# A helical minibinder for an aminoglycoside acetyltransferase

The surface this binder covers on bacterial aminoglycoside N(6')-acetyltransferase type 1 is a patchwork of loops, helix faces and strands, with acidic side chains set among aromatic and aliphatic ones. The 69-residue binder lays two helices across it. All structures and outcomes here are computed predictions, and none comes from an experiment.

Target sequence: MTTIRPIAPTDRAEWLRMRLALWPGEADAHKPDIDLFFAGENALLEQIWVAEEGDGENLVGFIELALRPYAEGCEASPVPFIEGWYVDEAHRQRGVGAQLVAAAEHWAREAGYQEMGSDTESFNALSITAHQALGFEVVEEITCFRKAL

Starting binder: RRDDDRRRGDDRFEDAYERKILRIIRRWLRRLSRKLARNGDDDDDDEIRAFLEYLNKRVEVLERIYARR

Structure prediction before any mutation:
């Protein structure tokens, strides 16, 4: 059974693990964001939900929601924006991703927002498909070219 | 199957999160530049301020990452 709930300070290690799975690299790139969020001092993150299995020791996903002053294709300012959205590979296609987005949407609707933004890179077909399955529309793509000389 | 030096041959791309932040900053700088190319519209001052504040917050993320190096 998977439960969606707001993140808690005891989730720190699991949030770091999932962030590194979503954005591979050095743990030190993520730790300041996490520390600032639990201190109530992260100016870029509004709300974070986690997907927990069992009694909260095993997290299988998270979503980070921000309020951006602008998002492509959106009319509102500020506008809720998904900054990160992740589900552990073994739990994909079980509706966990949709449950995480539903929690963020519920919060945004209760706060009076009428739209939500998100982005992904144009080569990330899985992310594009997952967004579209949840009712997001592609509103902008940027094609960049390089030629070696 | 083969010796894959390409796995480690270009370490300048080592952090996906850092790359995400840089893309955000570049996109927002481009948008801000377009707003500033429009002359003399006083109604845009609050919007420009919000963009600058957001950019500064994103730069602070990078500064915190680099402070550990």
């Amino acid at each position: 059974m998977t439960t969606i709930r707001p993140i808690a300070p005891t989730d720190r290690a699991e949030w770091l693990r999932m962030r590194l799975a979503l954005w591979p690299g050095e743990a030190d790139a993520h730790k300041p964001d996490i520390d600032l969020f639990f201190a109530g001092e992260n100016a870029l993150l509004e709300q974070i939900w986690v997907a927990e299995e069992g009694d909260g020791e095993n997290l299988v996903g998270f979503i980070e929601l921000a309020l951006r002053p602008y998002a492509e294709g959106c009319e509102a300012s500020p506008v809720p924006f998904i900054e990160g959205w992740y589900v552990d590979e073994a739990h994909r296609q079980r509706g966990v991703g949709a449950q995480l987005v539903a929690a963020a949407e519920h919060w945004a609707r209760e706060a009076g927002y009428q739209e939500m933004g998100s982005d992904t890179e144009s080569f990330n077909a899985l992310s594009i498909t997952a967004h579209q399955a949840l009712g997001f529309e592609v509103v902008e793509e940027i094609t960049c070219f390089r030629k070696a000389l | 199957r083969r010796d894959d030096d390409r796995r480690r041959g270009d370490d300048r791309f080592e952090d996906a999160y850092e790359r995400k932040i840089l893309r955000i900053i570049r996109r927002w700088l481009r948008r801000l530049s377009r707003k500033l190319a429009r002359n003399g519209d006083d109604d845009d001052d609050d919007e420009i301020r919000a963009f600058l504040e957001y950019l500064n917050k994103r730069v602070e993320v990078l500064e915190r990452i680099y402070a550990r190096r």

Each mutant is built on, and compared with, the baseline, meaning the best design so far.

## The tip of the second helix

What happens on changing the binder's arginine 68 to alanine?

Result: Predicted binding is stronger, and this mutant becomes the baseline. Near the end of the second helix, arginine forms a salt bridge with the target's Asp28, whereas alanine simply rests against that residue. The bridge is evidently dispensable, perhaps because an exposed ion pair barely repays the cost of holding a long side chain still.

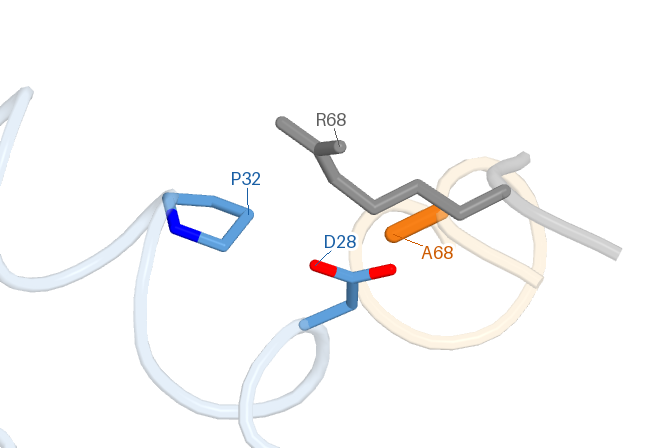
Binder arginine 68 to alanine near target Asp28 and Pro32, with the old side chain gray, the new one orange and target residues blue. In every panel, a dashed line is a polar contact in that particular model; the discussion ignores those that don't recur across predictions.

## Where both helices meet the target

How does the binder respond to lysine 20 to asparagine, arginine 23 to lysine, tyrosine 54 to tryptophan and valine 61 to lysine?

Result: Predicted binding is far weaker, with no reliable placement on the target. In the baseline's first helix, Lys20 pairs with target Glu83 and Arg23 with target Glu121. In the second, Tyr54 hydrogen-bonds to target Arg68, while Val61 only grazes the surface. Neutral asparagine cannot keep a salt bridge, but any of the four changes could contribute.

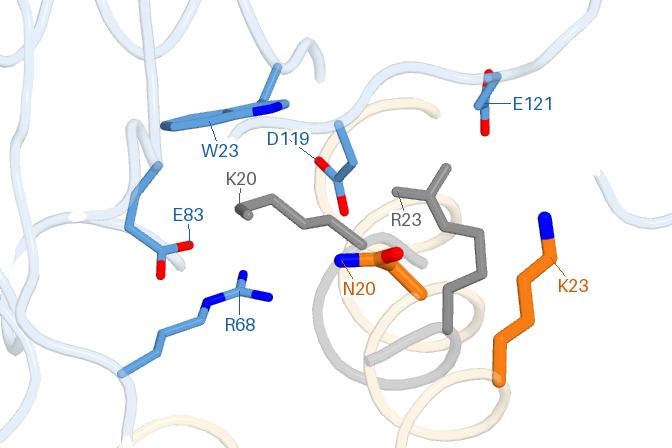
Lysine 20 to asparagine and arginine 23 to lysine, overlaid on the baseline's pose near target Trp23, Glu83 and Glu121.

What about arginine 12 to leucine, phenylalanine 51 to serine, tyrosine 54 to phenylalanine and valine 61 to serine?

Result: The set is predicted to be harmful. Serine 51 gives up packing on target Tyr70. Phenylalanine 54 still lies against target Leu44, Arg68 and Pro69, but lacks the hydroxyl that bonded to Arg68. Positions 12 and 61 have little contact either way. Elsewhere, binder Arg31 loses its hydrogen bond to Tyr70, so a loosened hold around that loop is one plausible cause.

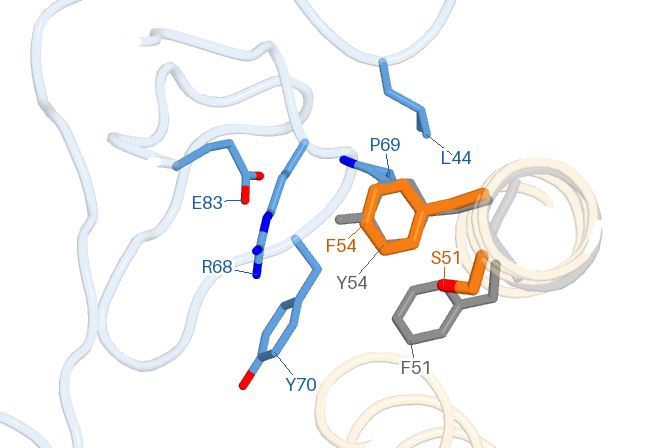
Tyrosine 54 to phenylalanine and phenylalanine 51 to serine beside target Leu44, Arg68, Pro69 and Tyr70.

Does leucine 52 to lysine, in the binder's second helix, make a difference?

Result: This change is predicted to be helpful and joins the baseline. Neither side chain touches the target steadily, so contacts do not explain the gain. Lysine may suit solvent better, or add a distant attraction to the acidic surface.

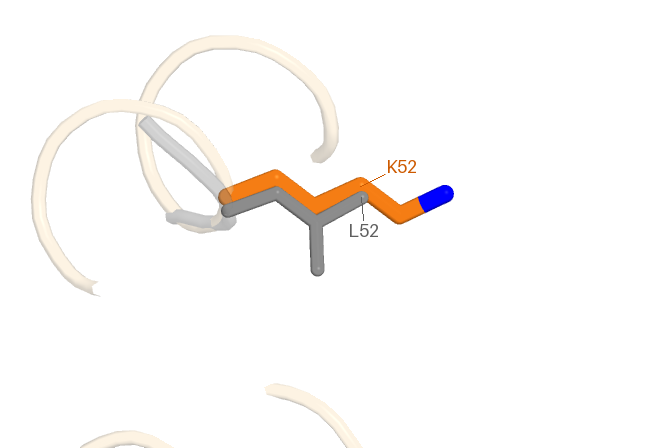
Leucine 52 to lysine, with no target residue close enough to draw.

## The first helix and the surface around Trp23

What follows from tyrosine 17 to phenylalanine, arginine 23 to leucine, arginine 27 to glutamate and alanine 50 to leucine?

Result: Predicted binding is much weaker, and the mutant finds no dependable pose. In the baseline, binder Tyr17 hydrogen-bonds to target Asp33, binder Arg23 and Arg27 pair with target Glu121 and Asp119, and binder Ala50 skims target Pro69. Removing one positive charge and reversing another probably suits this acidic patch poorly, though neither is tested alone.

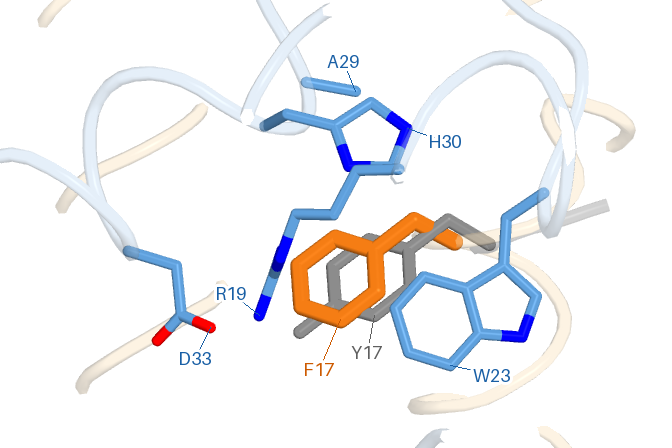
Tyrosine 17 to phenylalanine near target Trp23, His30 and Asp33.

How do tyrosine 17 to serine, lysine 20 to glutamate, phenylalanine 51 to isoleucine and lysine 57 to aspartate fare?

Result: They are predicted to be very harmful, leaving the binder's position uncertain. Serine is too small to replace the ring lying on target Trp23 and His30, and glutamate brings negative charge to a site that paired with target Glu83. The second-helix changes disturb packing on target Tyr70, Ala43 and Leu44. The blame cannot be divided among them.

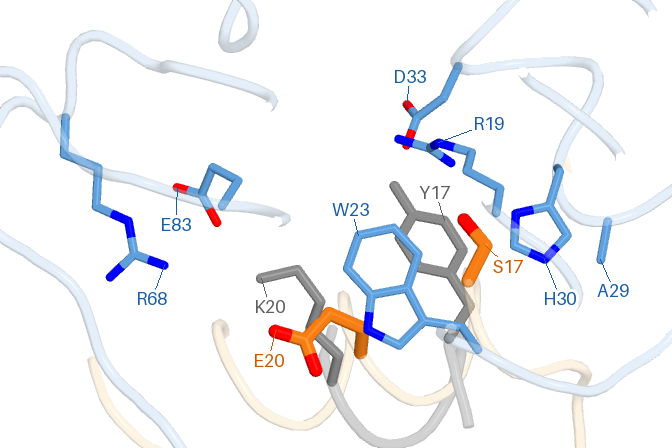
Tyrosine 17 to serine and lysine 20 to glutamate near target Trp23, His30, Asp33 and Glu83.

What does tyrosine 17 to phenylalanine do by itself?

Result: Predicted binding is weaker, so tyrosine stays for now. The new ring still packs against target Arg19, Trp23 and His30, but the contact and hydrogen bond with Asp33 disappear. Since only a hydroxyl is removed, that bond seems useful in this baseline.

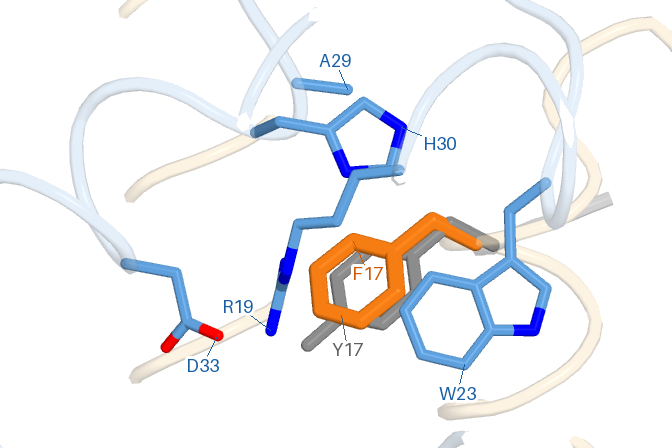
Tyrosine 17 to phenylalanine among target Arg19, Trp23, His30 and Asp33.

## The Tyr70 loop and its surroundings

Where do isoleucine 24 to tyrosine, arginine 31 to tryptophan, arginine 64 to glutamine and isoleucine 65 to methionine lead?

Result: Predicted binding is far weaker, without a trustworthy pose. In the baseline, binder Ile24 just reaches target Arg68 and Glu83, and binder Arg31 lies on target Tyr70. Late in the second helix, Arg64 covers target Pro32 and Leu36, and Ile65 meets target Ala29. Two new bulky rings may crowd the interface, but their effects are not isolated.

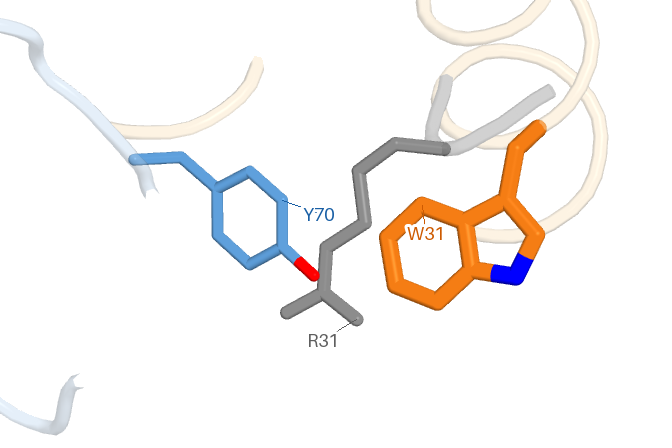
Arginine 31 to tryptophan, overlaid on the baseline's pose beside target Tyr70.

And glutamate 14 to asparagine, arginine 19 to asparagine, phenylalanine 51 to tyrosine and arginine 58 to glutamine?

Result: This combination is predicted to be very harmful, and its placement is unresolved. Binder Arg19 and Arg58 otherwise form salt bridges with target Glu121 and Glu83, which neutral amides cannot reproduce. Binder Glu14 hardly meets the target, and position 51 gains a hydroxyl beside target Tyr70. Lost charge pairing is a reasonable but unproven explanation.

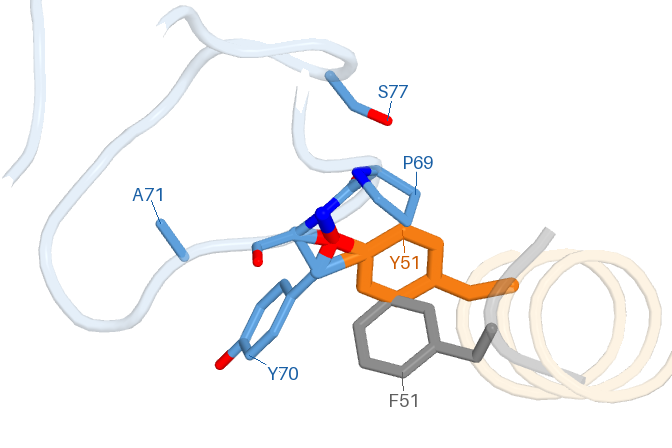
Phenylalanine 51 to tyrosine near target Pro69, Tyr70, Ala71 and Ser77.

What comes of tyrosine 17 to phenylalanine, tryptophan 28 to phenylalanine, phenylalanine 51 to leucine and lysine 57 to leucine?

Result: Predicted binding is stronger, and all four changes enter the baseline. Phenylalanine 28 keeps tryptophan's packing on target Pro69 and Tyr70 and adds target Arg68, which binder Ile24 now also lies against. Leucine 57 offers a wholly nonpolar side chain to target Ala43 and Leu44, while leucine 51 only brushes Tyr70.

Phenylalanine 17 again loses the bond to target Asp33. Because that change is unfavorable alone, the others appear to compensate, possibly by letting the first helix sit more snugly.

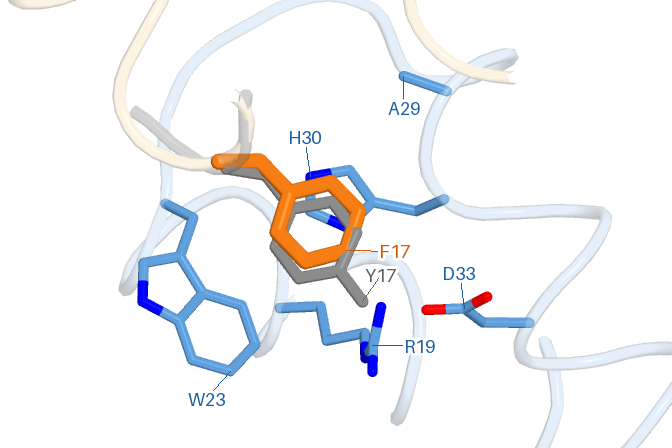
Tyrosine 17 to phenylalanine beside target Trp23, His30 and Asp33.

## The margins and the nonpolar patches

Does aspartate 10 to glutamate, early in the first helix, matter?

Result: It is predicted to be harmless but no better, and is not kept. Both side chains are acidic, and neither has a lasting target contact. Binder Phe17 picks up packing on target Arg19, to no evident benefit.

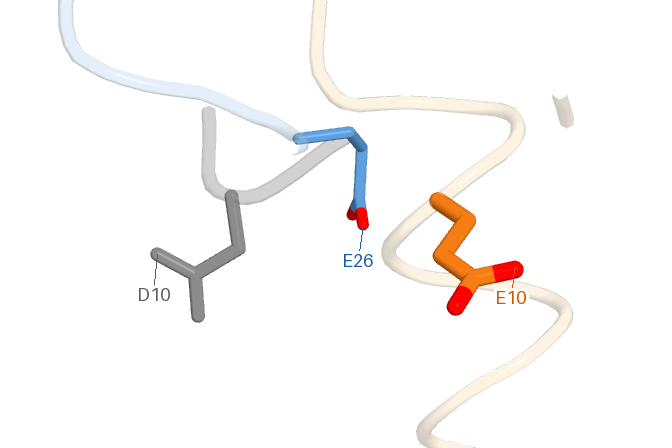
Aspartate 10 to glutamate near target Glu26, with the old binder overlaid on the new pose.

What is the effect of phenylalanine 17 to tyrosine, tyrosine 54 to tryptophan, leucine 57 to lysine and arginine 58 to tyrosine?

Result: Predicted binding is about the same, so the baseline stands. Tyrosine 17 regains the hydrogen bond to target Asp33, and tryptophan 54 extends its packing to target Leu67 but drops the bond to target Arg68. Lysine 57 loses target Ala43, and tyrosine 58 keeps target Leu44 but forfeits the Glu83 salt bridge. Gains and losses may cancel. Tryptophan 54 can clearly be accommodated in this setting.

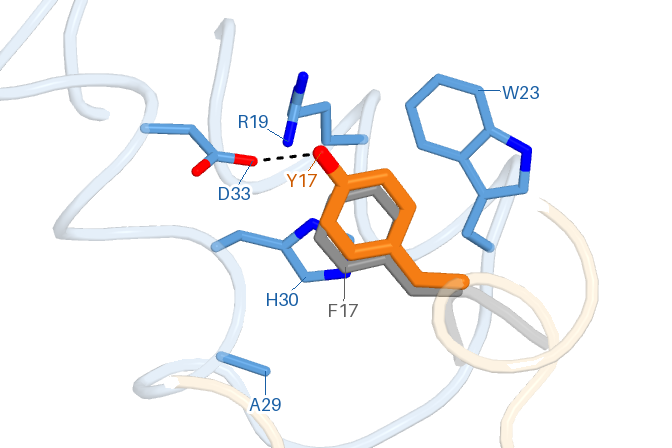
Phenylalanine 17 to tyrosine near target Trp23, His30 and Asp33.

How about phenylalanine 13 to arginine, phenylalanine 17 to leucine, arginine 30 to methionine and leucine 57 to alanine?

Result: These changes are predicted to be harmful, and the binder shifts on the target. Methionine 30 loses the salt bridge to target Glu140, and alanine 57 touches target Leu44 but no longer Ala43. Leucine 17 still meets target Trp23 and His30, though without a flat ring. Position 13 stays clear of the target. No single cause can be picked out.

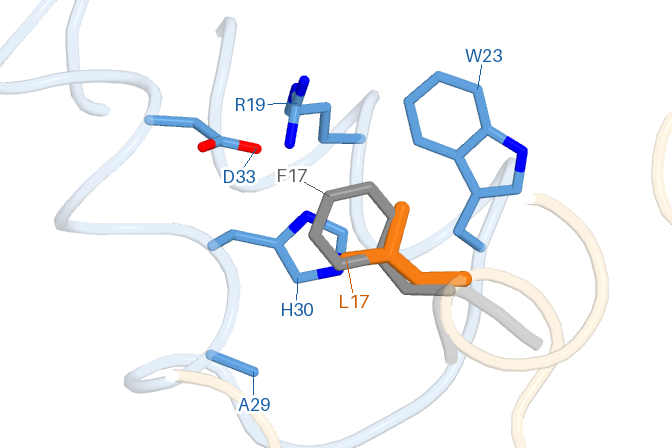
Phenylalanine 17 to leucine against target Trp23 and His30.

What happens with glutamate 14 to histidine, lysine 20 to glutamate, phenylalanine 28 to isoleucine and isoleucine 65 to valine?

Result: Predicted binding is weaker. Glutamate 20 stays against target Trp23, but loses both the salt bridge and the backbone hydrogen bond to target Glu83, and sits near the like-charged Asp119. Isoleucine 28 no longer holds target Arg68, Pro69 or Tyr70. These losses look more important than histidine 14 leaving a faint contact, or valine 65, which still meets target Ala29.

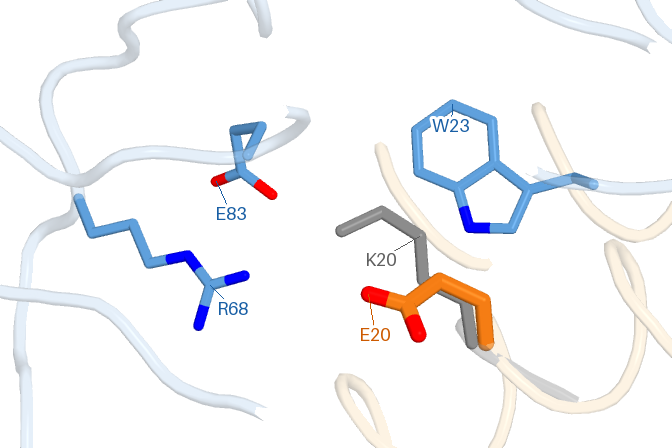
Lysine 20 to glutamate near target Trp23, Arg68 and Glu83.

How does leucine 57 to methionine, in the second helix, compare?

Result: Predicted binding is essentially unchanged, and leucine is retained. Methionine packs on target Leu44 but misses Ala43, suggesting that the Ala43 contact is optional.

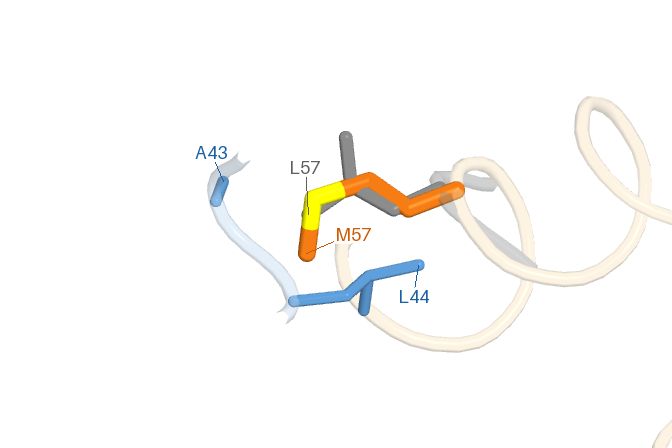
Leucine 57 to methionine beside target Ala43 and Leu44.

## The strands facing the first helix

What does isoleucine 24 to tryptophan bring?

Result: The change is predicted to be very harmful and is discarded. Isoleucine packs only on target Arg68, while tryptophan also reaches target Phe81 and Asp119 and hydrogen-bonds to the latter. Meanwhile, binder Phe28 loses its contact with Arg68. The added contacts do not explain so large a drop, but the bulky ring may disturb its neighbors' fit.

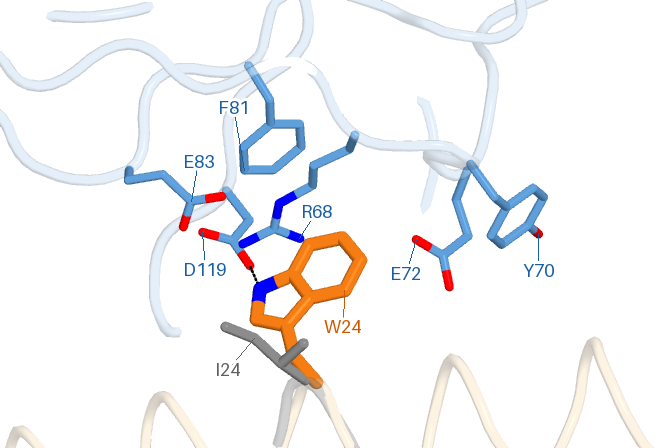
Isoleucine 24 to tryptophan among target Arg68, Phe81, Glu83 and Asp119.

## What this surface favors

The best design carries Phe17, Phe28, Leu51, Lys52, Leu57 and Ala68. Its predicted binding is far stronger than the starting binder's, and its interface is modelled with confidence.

Final binder: RRDDDRRRGDDRFEDAFERKILRIIRRFLRRLSRKLARNGDDDDDDEIRALKEYLNLRVEVLERIYAAR

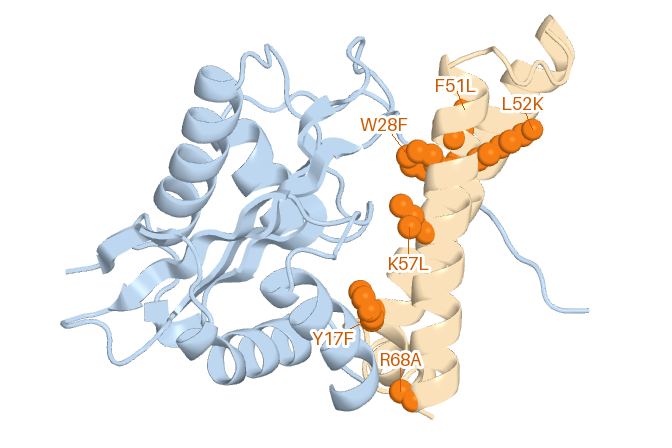
The final complex, with the target pale blue, the binder pale orange and side chains that differ from the start as orange spheres.

The predictions favor a positively charged first helix. Binder Arg19 and Arg23 pair with target Glu121, Lys20 with Glu83, Arg27 with Glu72 and Asp119, and Arg30 with Glu140. Every mutant that alters these residues fares worse, although each carries other changes too.

They also favor aromatic rings at binder position 17, against target Trp23 and His30, and at positions 28 and 54, around target Arg68 and Pro69. Leucine or methionine suits position 57, beside target Leu44. Lysine is preferred to leucine at 52, and alanine to arginine at 68.

The predictions argue against acidic residues at 20 and 27, very small side chains at 17, and bulky rings at 24, where the compact isoleucine does better despite touching less of the target.